# Mutating a minibinder against a bacterial cupin

Our target is a bacterial protein of the cupin family, or possibly one domain of it.

Target sequence: MKKLICAVWLAVLVSSAVYADDPAGIRVETLAKTSSSWDGTPLPAYPTDRPQITILRITIPAGTNLPLHTHPVINAGVLLSGELTVITEKDETLVLKAGDPIVEVVNKRHYGKNTGVGPAEILVFYAGSPEMPISVKQ

The site is made of loops, where prolines sit among polar and charged residues. Our 63-residue minibinder meets it with its second and third helices.

Starting binder: VEDMTKEELKAEFERILKELLERNPKDPQAQNGKAIFAALKRGGDIEDYRSFVRYFRRYLARQ

Structure prediction before any mutation:
Amino acid sequence: MKKLICAVWLAVLVSSAVYADDPAGIRVETLAKTSSSWDGTPLPAYPTDRPQITILRITIPAGTNLPLHTHPVINAGVLLSGELTVITEKDETLVLKAGDPIVEVVNKRHYGKNTGVGPAEILVFYAGSPEMPISVKQ
Amino acid sequence: VEDMTKEELKAEFERILKELLERNPKDPQAQNGKAIFAALKRGGDIEDYRSFVRYFRRYLARQ
């Protein structure tokens, strides 16, 4: 079954962490491959102007709610440590644990909430343009 | 753009989006611009409006 998944040429992979048949020791795990944000909404087009990548490391203290906001650009991240809950204005909810990826909602009001007992730390990658802010306060 | 009021920027953004959609109703940039404009109307500040008007003015000029 795992080899059947790996036998598909450049196909979408959903894999377990079992890799006993890789003699080189190199492991590749697809954390996300999607054209939709986590709420199922199709992602918008990439900007057509000059690209600008922004990478943020965000540390969120325990018991902290981030303010409601939107992102006008495609953004994705990985929770490095702790626990983070993402909540949209329609009460759609995603719980992230350490190692979990997120393909974040775009142009949709949402906030993050540290639901863990310690700090949460997340890396977030924004695919934007120099003339586009990466967040709009709500 | 730098000397426009927030209301002037809103009107300009709306004008640009209308023009883009008249030229191509399925323009993916214009469709994204509509979603951006809706979000800005809910809580965007003047600098957000200014940034997006600059971007979409340049995009329109290339069409």

Every structure and effect here is a prediction, and none rests on a binding measurement. All mutations are in the binder, and we compare each mutant with the parent, the best design so far.

## Asparagine 32 to isoleucine, arginine 58 to glutamate

Asn32, in helix 2, touches the target's Pro44 and hydrogen-bonds to its Asn107. Arg58, in helix 3, forms salt bridges with the target's Asp49 and Glu131. This mutant is far less likely to bind, by the model, and has no reliable pose. Isoleucine cannot make the hydrogen bond, and glutamate would face like charges, so either could be responsible.

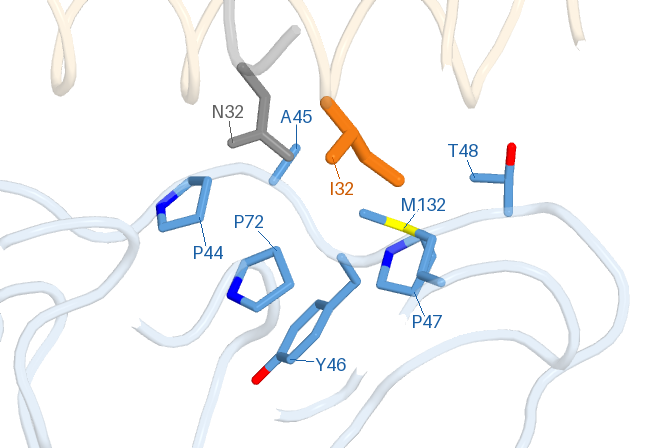
Asparagine 32 to isoleucine near the target's Pro44, with the old side chain gray, the new one orange and target residues blue. Each close-up shows one of several predicted models, with close polar atoms joined by dashes; the discussion ignores those that don't recur across predictions.

## Alanine 35 to glutamate, alanine 39 to lysine

In helix 2, Ala35 rests against the target's Asn107, and the backbone of Ala39 hydrogen-bonds to its Gln138. The pair is predicted to weaken binding. Both contacts survive, and Lys39 also reaches the target's Thr70 and Asn107. The added contacts don't explain the loss, and we keep the parent.

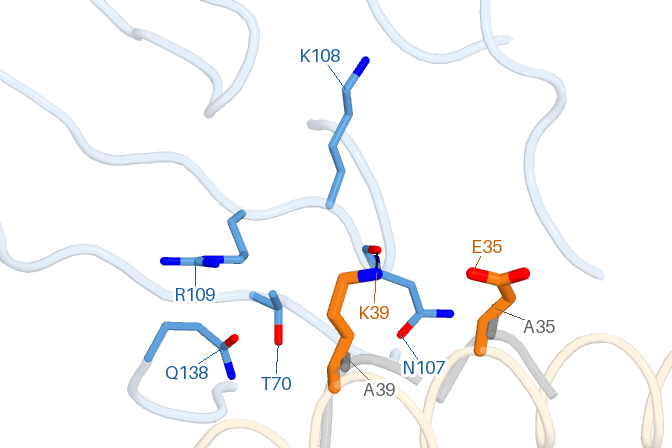
Alanine 35 to glutamate and alanine 39 to lysine, with the target's Thr70, Asn107 and Gln138.

## Glutamine 29 to glutamate, arginine 62 to histidine

Gln29, early in helix 2, hydrogen-bonds to the backbone of the target's Tyr46 and touches its Thr48. Arg62, late in helix 3, hydrogen-bonds to that same threonine. Predicted binding hardly moves, so the parent stays. Glu29 now bonds to Thr48's side chain and backbone, while His62 only grazes the target's Asp49. A gain may be cancelling a loss.

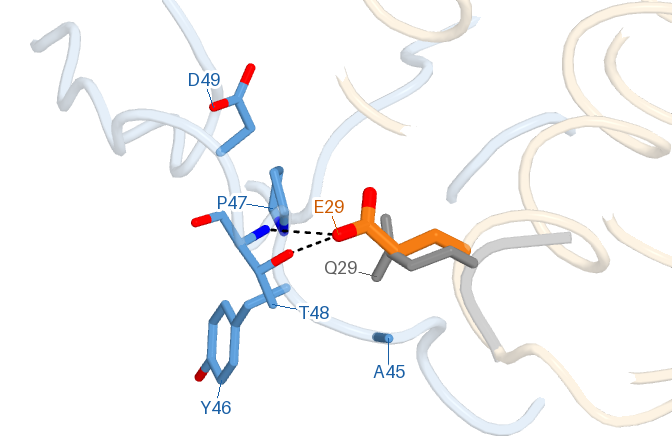
Glutamine 29 to glutamate beside the target's Pro47 and Thr48.

## Isoleucine 36 to lysine, tyrosine 55 to asparagine

Ile36, in helix 2, lies against the target's Pro72. Tyr55, in helix 3, covers the target's Pro47, Asp49 and Met132 and hydrogen-bonds to its Thr48 backbone. We expect a much weaker binder, and no dependable pose emerges. Both mutations remove hydrophobic surface, which probably matters against proline and methionine.

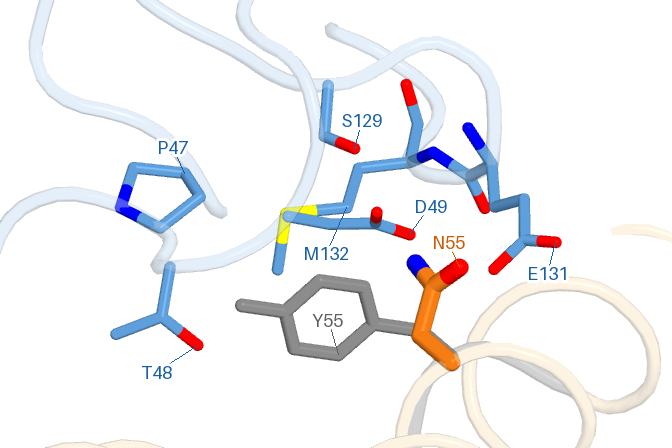
Tyrosine 55 to asparagine, laid onto the parent's pose near the target's Pro47, Asp49 and Met132.

## Arginine 58 to tryptophan

Here only the arginine that bridges the target's Asp49 and Glu131 changes. The mutation is predicted to destabilize the complex severely, leaving the pose uncertain. Since both mutants lacking Arg58 fare so poorly, these acids likely need a positive partner.

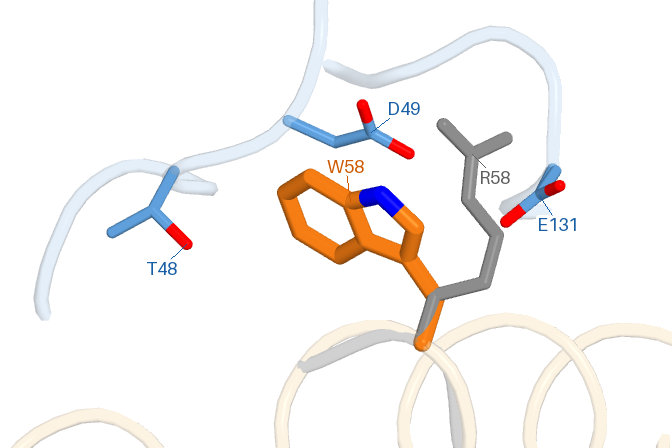
Arginine 58 to tryptophan, laid onto the parent's pose beside the target's Asp49 and Glu131.

## Glutamine 29 to glutamate, asparagine 32 to glutamine

Gln29 meets the target's Tyr46 and Thr48, and Asn32 meets its Pro44 and Asn107. Together, the mutations are predicted to strengthen binding, and this becomes our parent. Glu29 lies against the target's Pro47 and bonds to Thr48's side chain and backbone, this time with Arg62 retained. Gln32 keeps the asparagine's contacts. A carboxylate accepts hydrogen bonds well, which may help, but we cannot divide the credit.

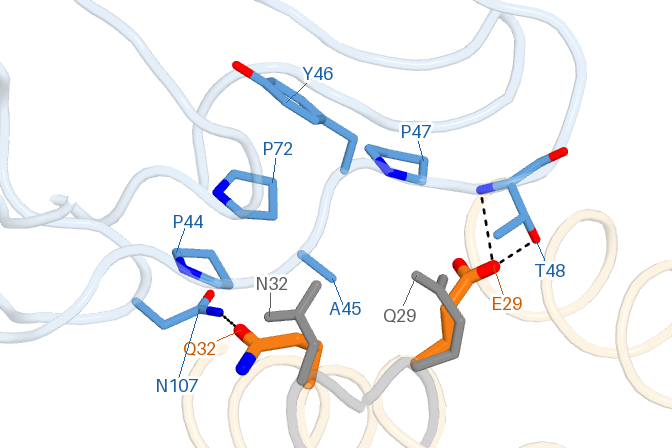
Glutamine 29 to glutamate and asparagine 32 to glutamine, with the target's Pro44, Thr48 and Asn107.

## Alanine 35 to glutamate

Ala35, which touches the target's Asn107, now changes alone. The mutant is more likely to bind, by the model, and we carry it forward. Glu35 touches the same asparagine, so the contacts offer no clear reason. The result does suggest that Lys39 caused the earlier loss, although the parent was different then.

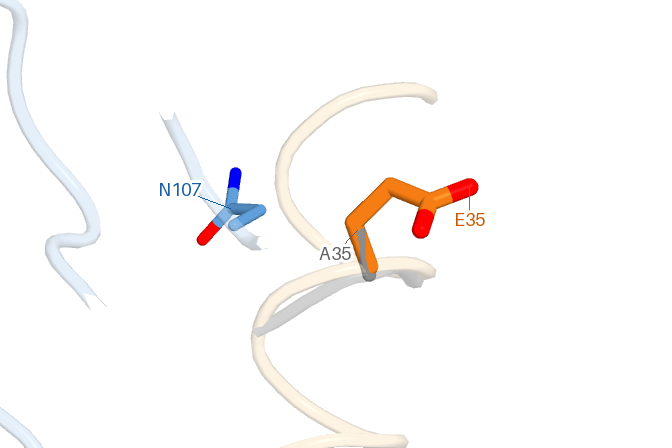
Alanine 35 to glutamate beside the target's Asn107.

## Isoleucine 36 to lysine, glycine 43 to threonine

Ile36 sits on the target's Pro72, while Gly43, in the loop after helix 2, brushes its Lys137 and Gln138. Predicted binding weakens sharply, with no trustworthy pose. Lysine 36 again accompanies a large loss, perhaps because a charge suits the proline ring poorly. But threonine could also strain the loop.

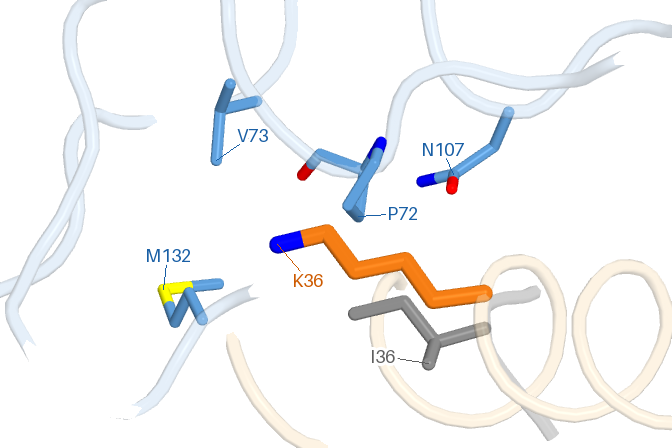
Isoleucine 36 to lysine, laid onto the parent's pose near the target's Pro72.

## Proline 28 to alanine, alanine 39 to asparagine

Pro28, in helix 2, skims the target's Ala45, and Ala39 has its backbone bond to the target's Gln138. This mutant is about as likely to bind as the parent, by the model, and we set it aside. Asn39 adds contact with the target's Thr70 and a hydrogen bond to its Asn107 backbone. Meanwhile, Ala28 makes no lasting contact and the binder's Arg42 loses a bond to Gln138, possibly offsetting those gains.

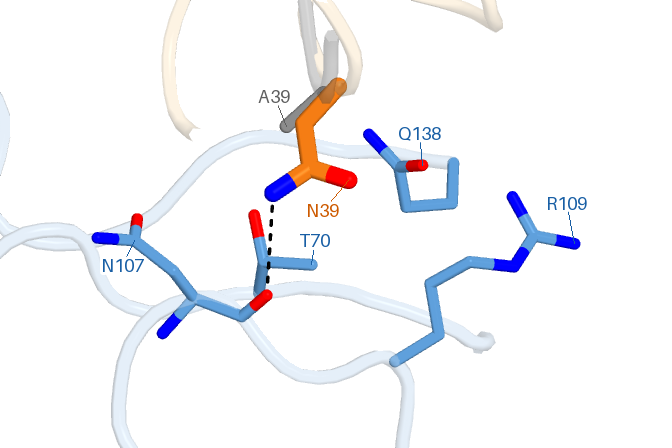
Alanine 39 to asparagine among the target's Thr70, Asn107 and Gln138.

## Glutamate 29 to glycine, arginine 54 to glutamate

Glu29 holds the target's Pro47 and Thr48, and Arg54, in helix 3, forms a salt bridge with its Glu131. The complex is predicted to be greatly destabilized. Gly29 loses its hold, and Glu54 puts a negative charge beside Glu131. Both plausibly cost something.

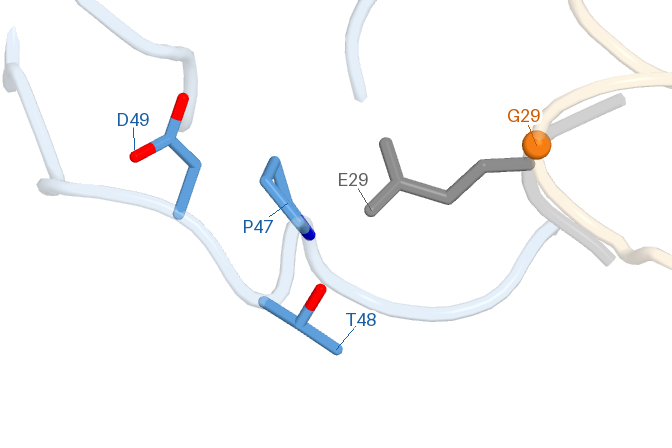
Glutamate 29 to glycine near the target's Pro47 and Thr48.

## Glutamate 29 to leucine

Now we change only Glu29, which hydrogen-bonds to the target's Thr48. The mutant is expected to be a far weaker binder, and the model cannot place it reliably. Leucine offers bulk but no polar group, so this position probably depends on hydrogen bonding.

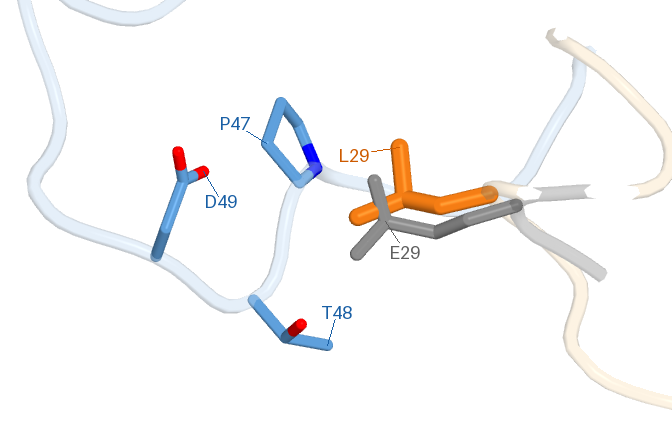
Glutamate 29 to leucine beside the target's Pro47 and Thr48.

## Alanine 39 to tyrosine, arginine 42 to glutamine

Ala39 bonds through its backbone to the target's Gln138. Arg42, late in helix 2, also bonds to Gln138, but lies against the like-charged Arg109 of the target. The mutant is less likely to bind, by the model. Gln42 hydrogen-bonds to Arg109, and Tyr39 spreads over the target's Thr70, Asn107, Val136 and Gln138. However, the backbone bond goes, and the binder's Leu40 loses contact with Val136. The ring may be too bulky here.

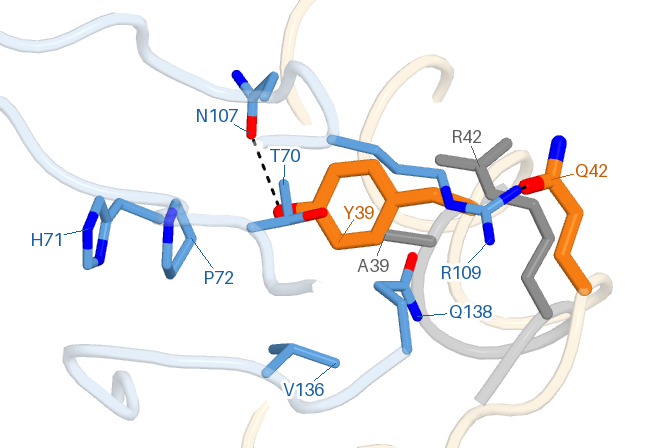
Alanine 39 to tyrosine and arginine 42 to glutamine, with the target's Asn107, Arg109, Val136 and Gln138.

## Leucine 40 to isoleucine, arginine 54 to tryptophan

Leu40, in helix 2, contacts the target's Val136, and Arg54 pairs with its Glu131. These mutations are predicted to weaken binding drastically, and no convincing pose remains. Tryptophan cannot form the salt bridge, and isoleucine's branching may fit the helix poorly. We can't separate the two.

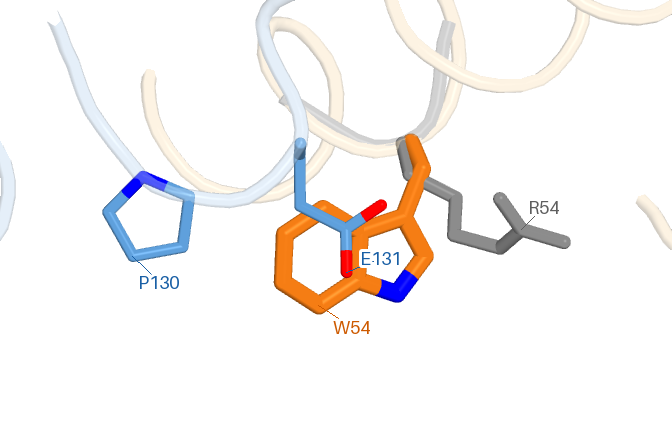
Arginine 54 to tryptophan, laid onto the parent's pose near the target's Glu131.

## Glutamine 32 to glutamate, alanine 39 to threonine

Gln32 lies against the target's Pro44, and Ala39 keeps its backbone bond to the target's Gln138. By the model, binding becomes much less likely, and the pose is unresolved. Glutamate cannot donate hydrogen bonds as an amide does, and threonine is a poor helix former. Either might matter.

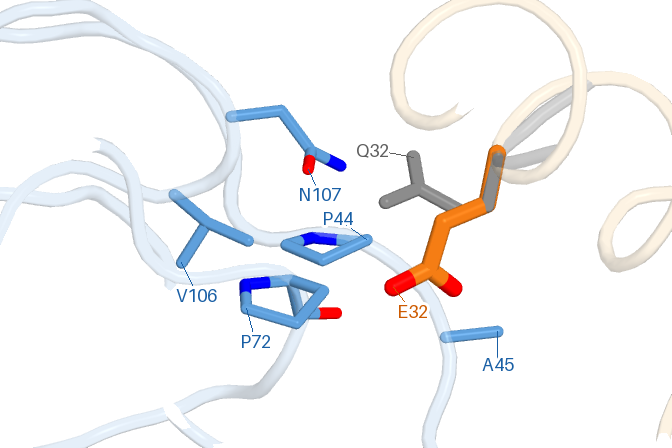
Glutamine 32 to glutamate, laid onto the parent's pose near the target's Pro44 and Asn107.

## Alanine 39 to asparagine, arginine 42 to valine

Ala39 and Arg42 both bond to the target's Gln138, with Arg42 still close to its Arg109. This pair is predicted to stabilize the complex, giving us a new parent. Asn39 keeps the backbone bond, touches the target's Thr70 and bonds to its Asn107 backbone. Val42 rests on Gln138, and the like-charge pairing is gone. That relief may help, but the mutant with Gln42 and Tyr39 had it too and fared worse, so the combination seems to matter.

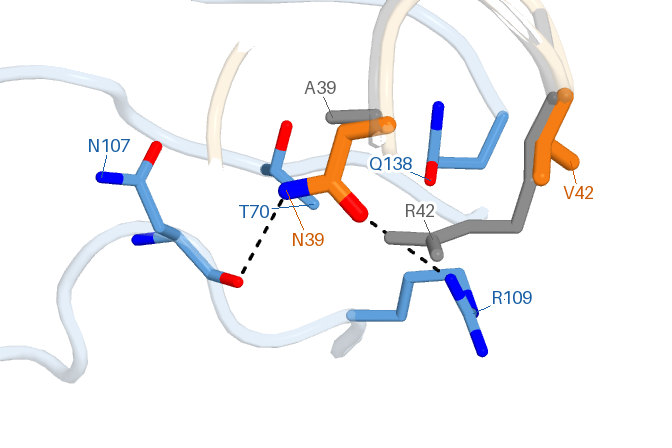
Alanine 39 to asparagine and arginine 42 to valine, with the target's Thr70, Asn107, Arg109 and Gln138.

## Glutamate 29 to arginine, tyrosine 59 to valine

Glu29 is bonded to the target's Thr48, which Tyr59, in helix 3, only brushes. We expect a weaker binder, so the parent stands. Arg29 scarcely reaches Thr48, and Val59 makes no stable contact. The binder's Arg62 and Gln32 also lose their bonds to the target's Thr48 and Asn107, respectively. A looser grip around Thr48 is a plausible cause.

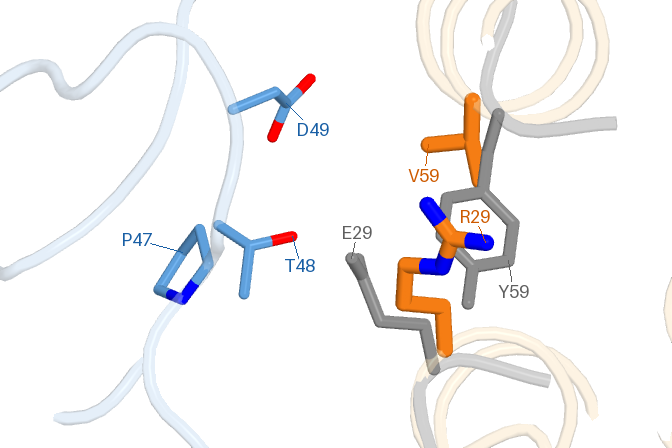
Glutamate 29 to arginine and tyrosine 59 to valine, near the target's Pro47, Thr48 and Asp49.

## The best design

Our best design carries Glu29, Gln32, Glu35, Asn39 and Val42, all in helix 2. It is far more likely to bind than the start, by the model, and its interface is confidently predicted.

Final binder: VEDMTKEELKAEFERILKELLERNPKDPEAQQGKEIFANLKVGGDIEDYRSFVRYFRRYLARQ

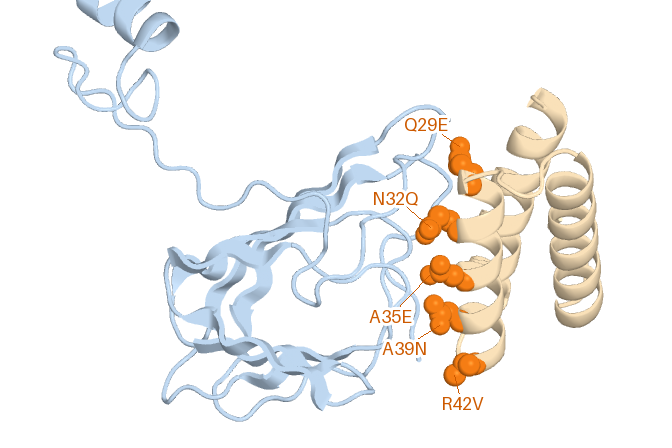
The final complex, with the target pale blue, the binder pale orange and the side chains that differ from the start as orange spheres.

## What this target wants

The predictions favor a positive helix 3 facing the target's Asp49 and Glu131. The binder's Arg58 has the clearest support, with Arg54 and Arg62 alongside it.

On helix 2, they favor a hydrogen-bond acceptor at 29 for the target's Thr48, and amides at 32 and 39 and glutamate at 35 around its Asn107. A small, neutral valine at 42 does well together with Asn39.

The best design also keeps its hydrophobic contacts, though none is tested alone. The binder's Ile36 and Phe52 meet the target's Pro72, Phe52 and Tyr55 meet its Met132, and Leu40 meets its Val136.

The predictions argue against removing the charge at 58 or the polar group at 29. More tentatively, they disfavor replacing Arg54, putting lysine at 36, or putting a large side chain at 39, where extra contacts come with weaker predicted binding.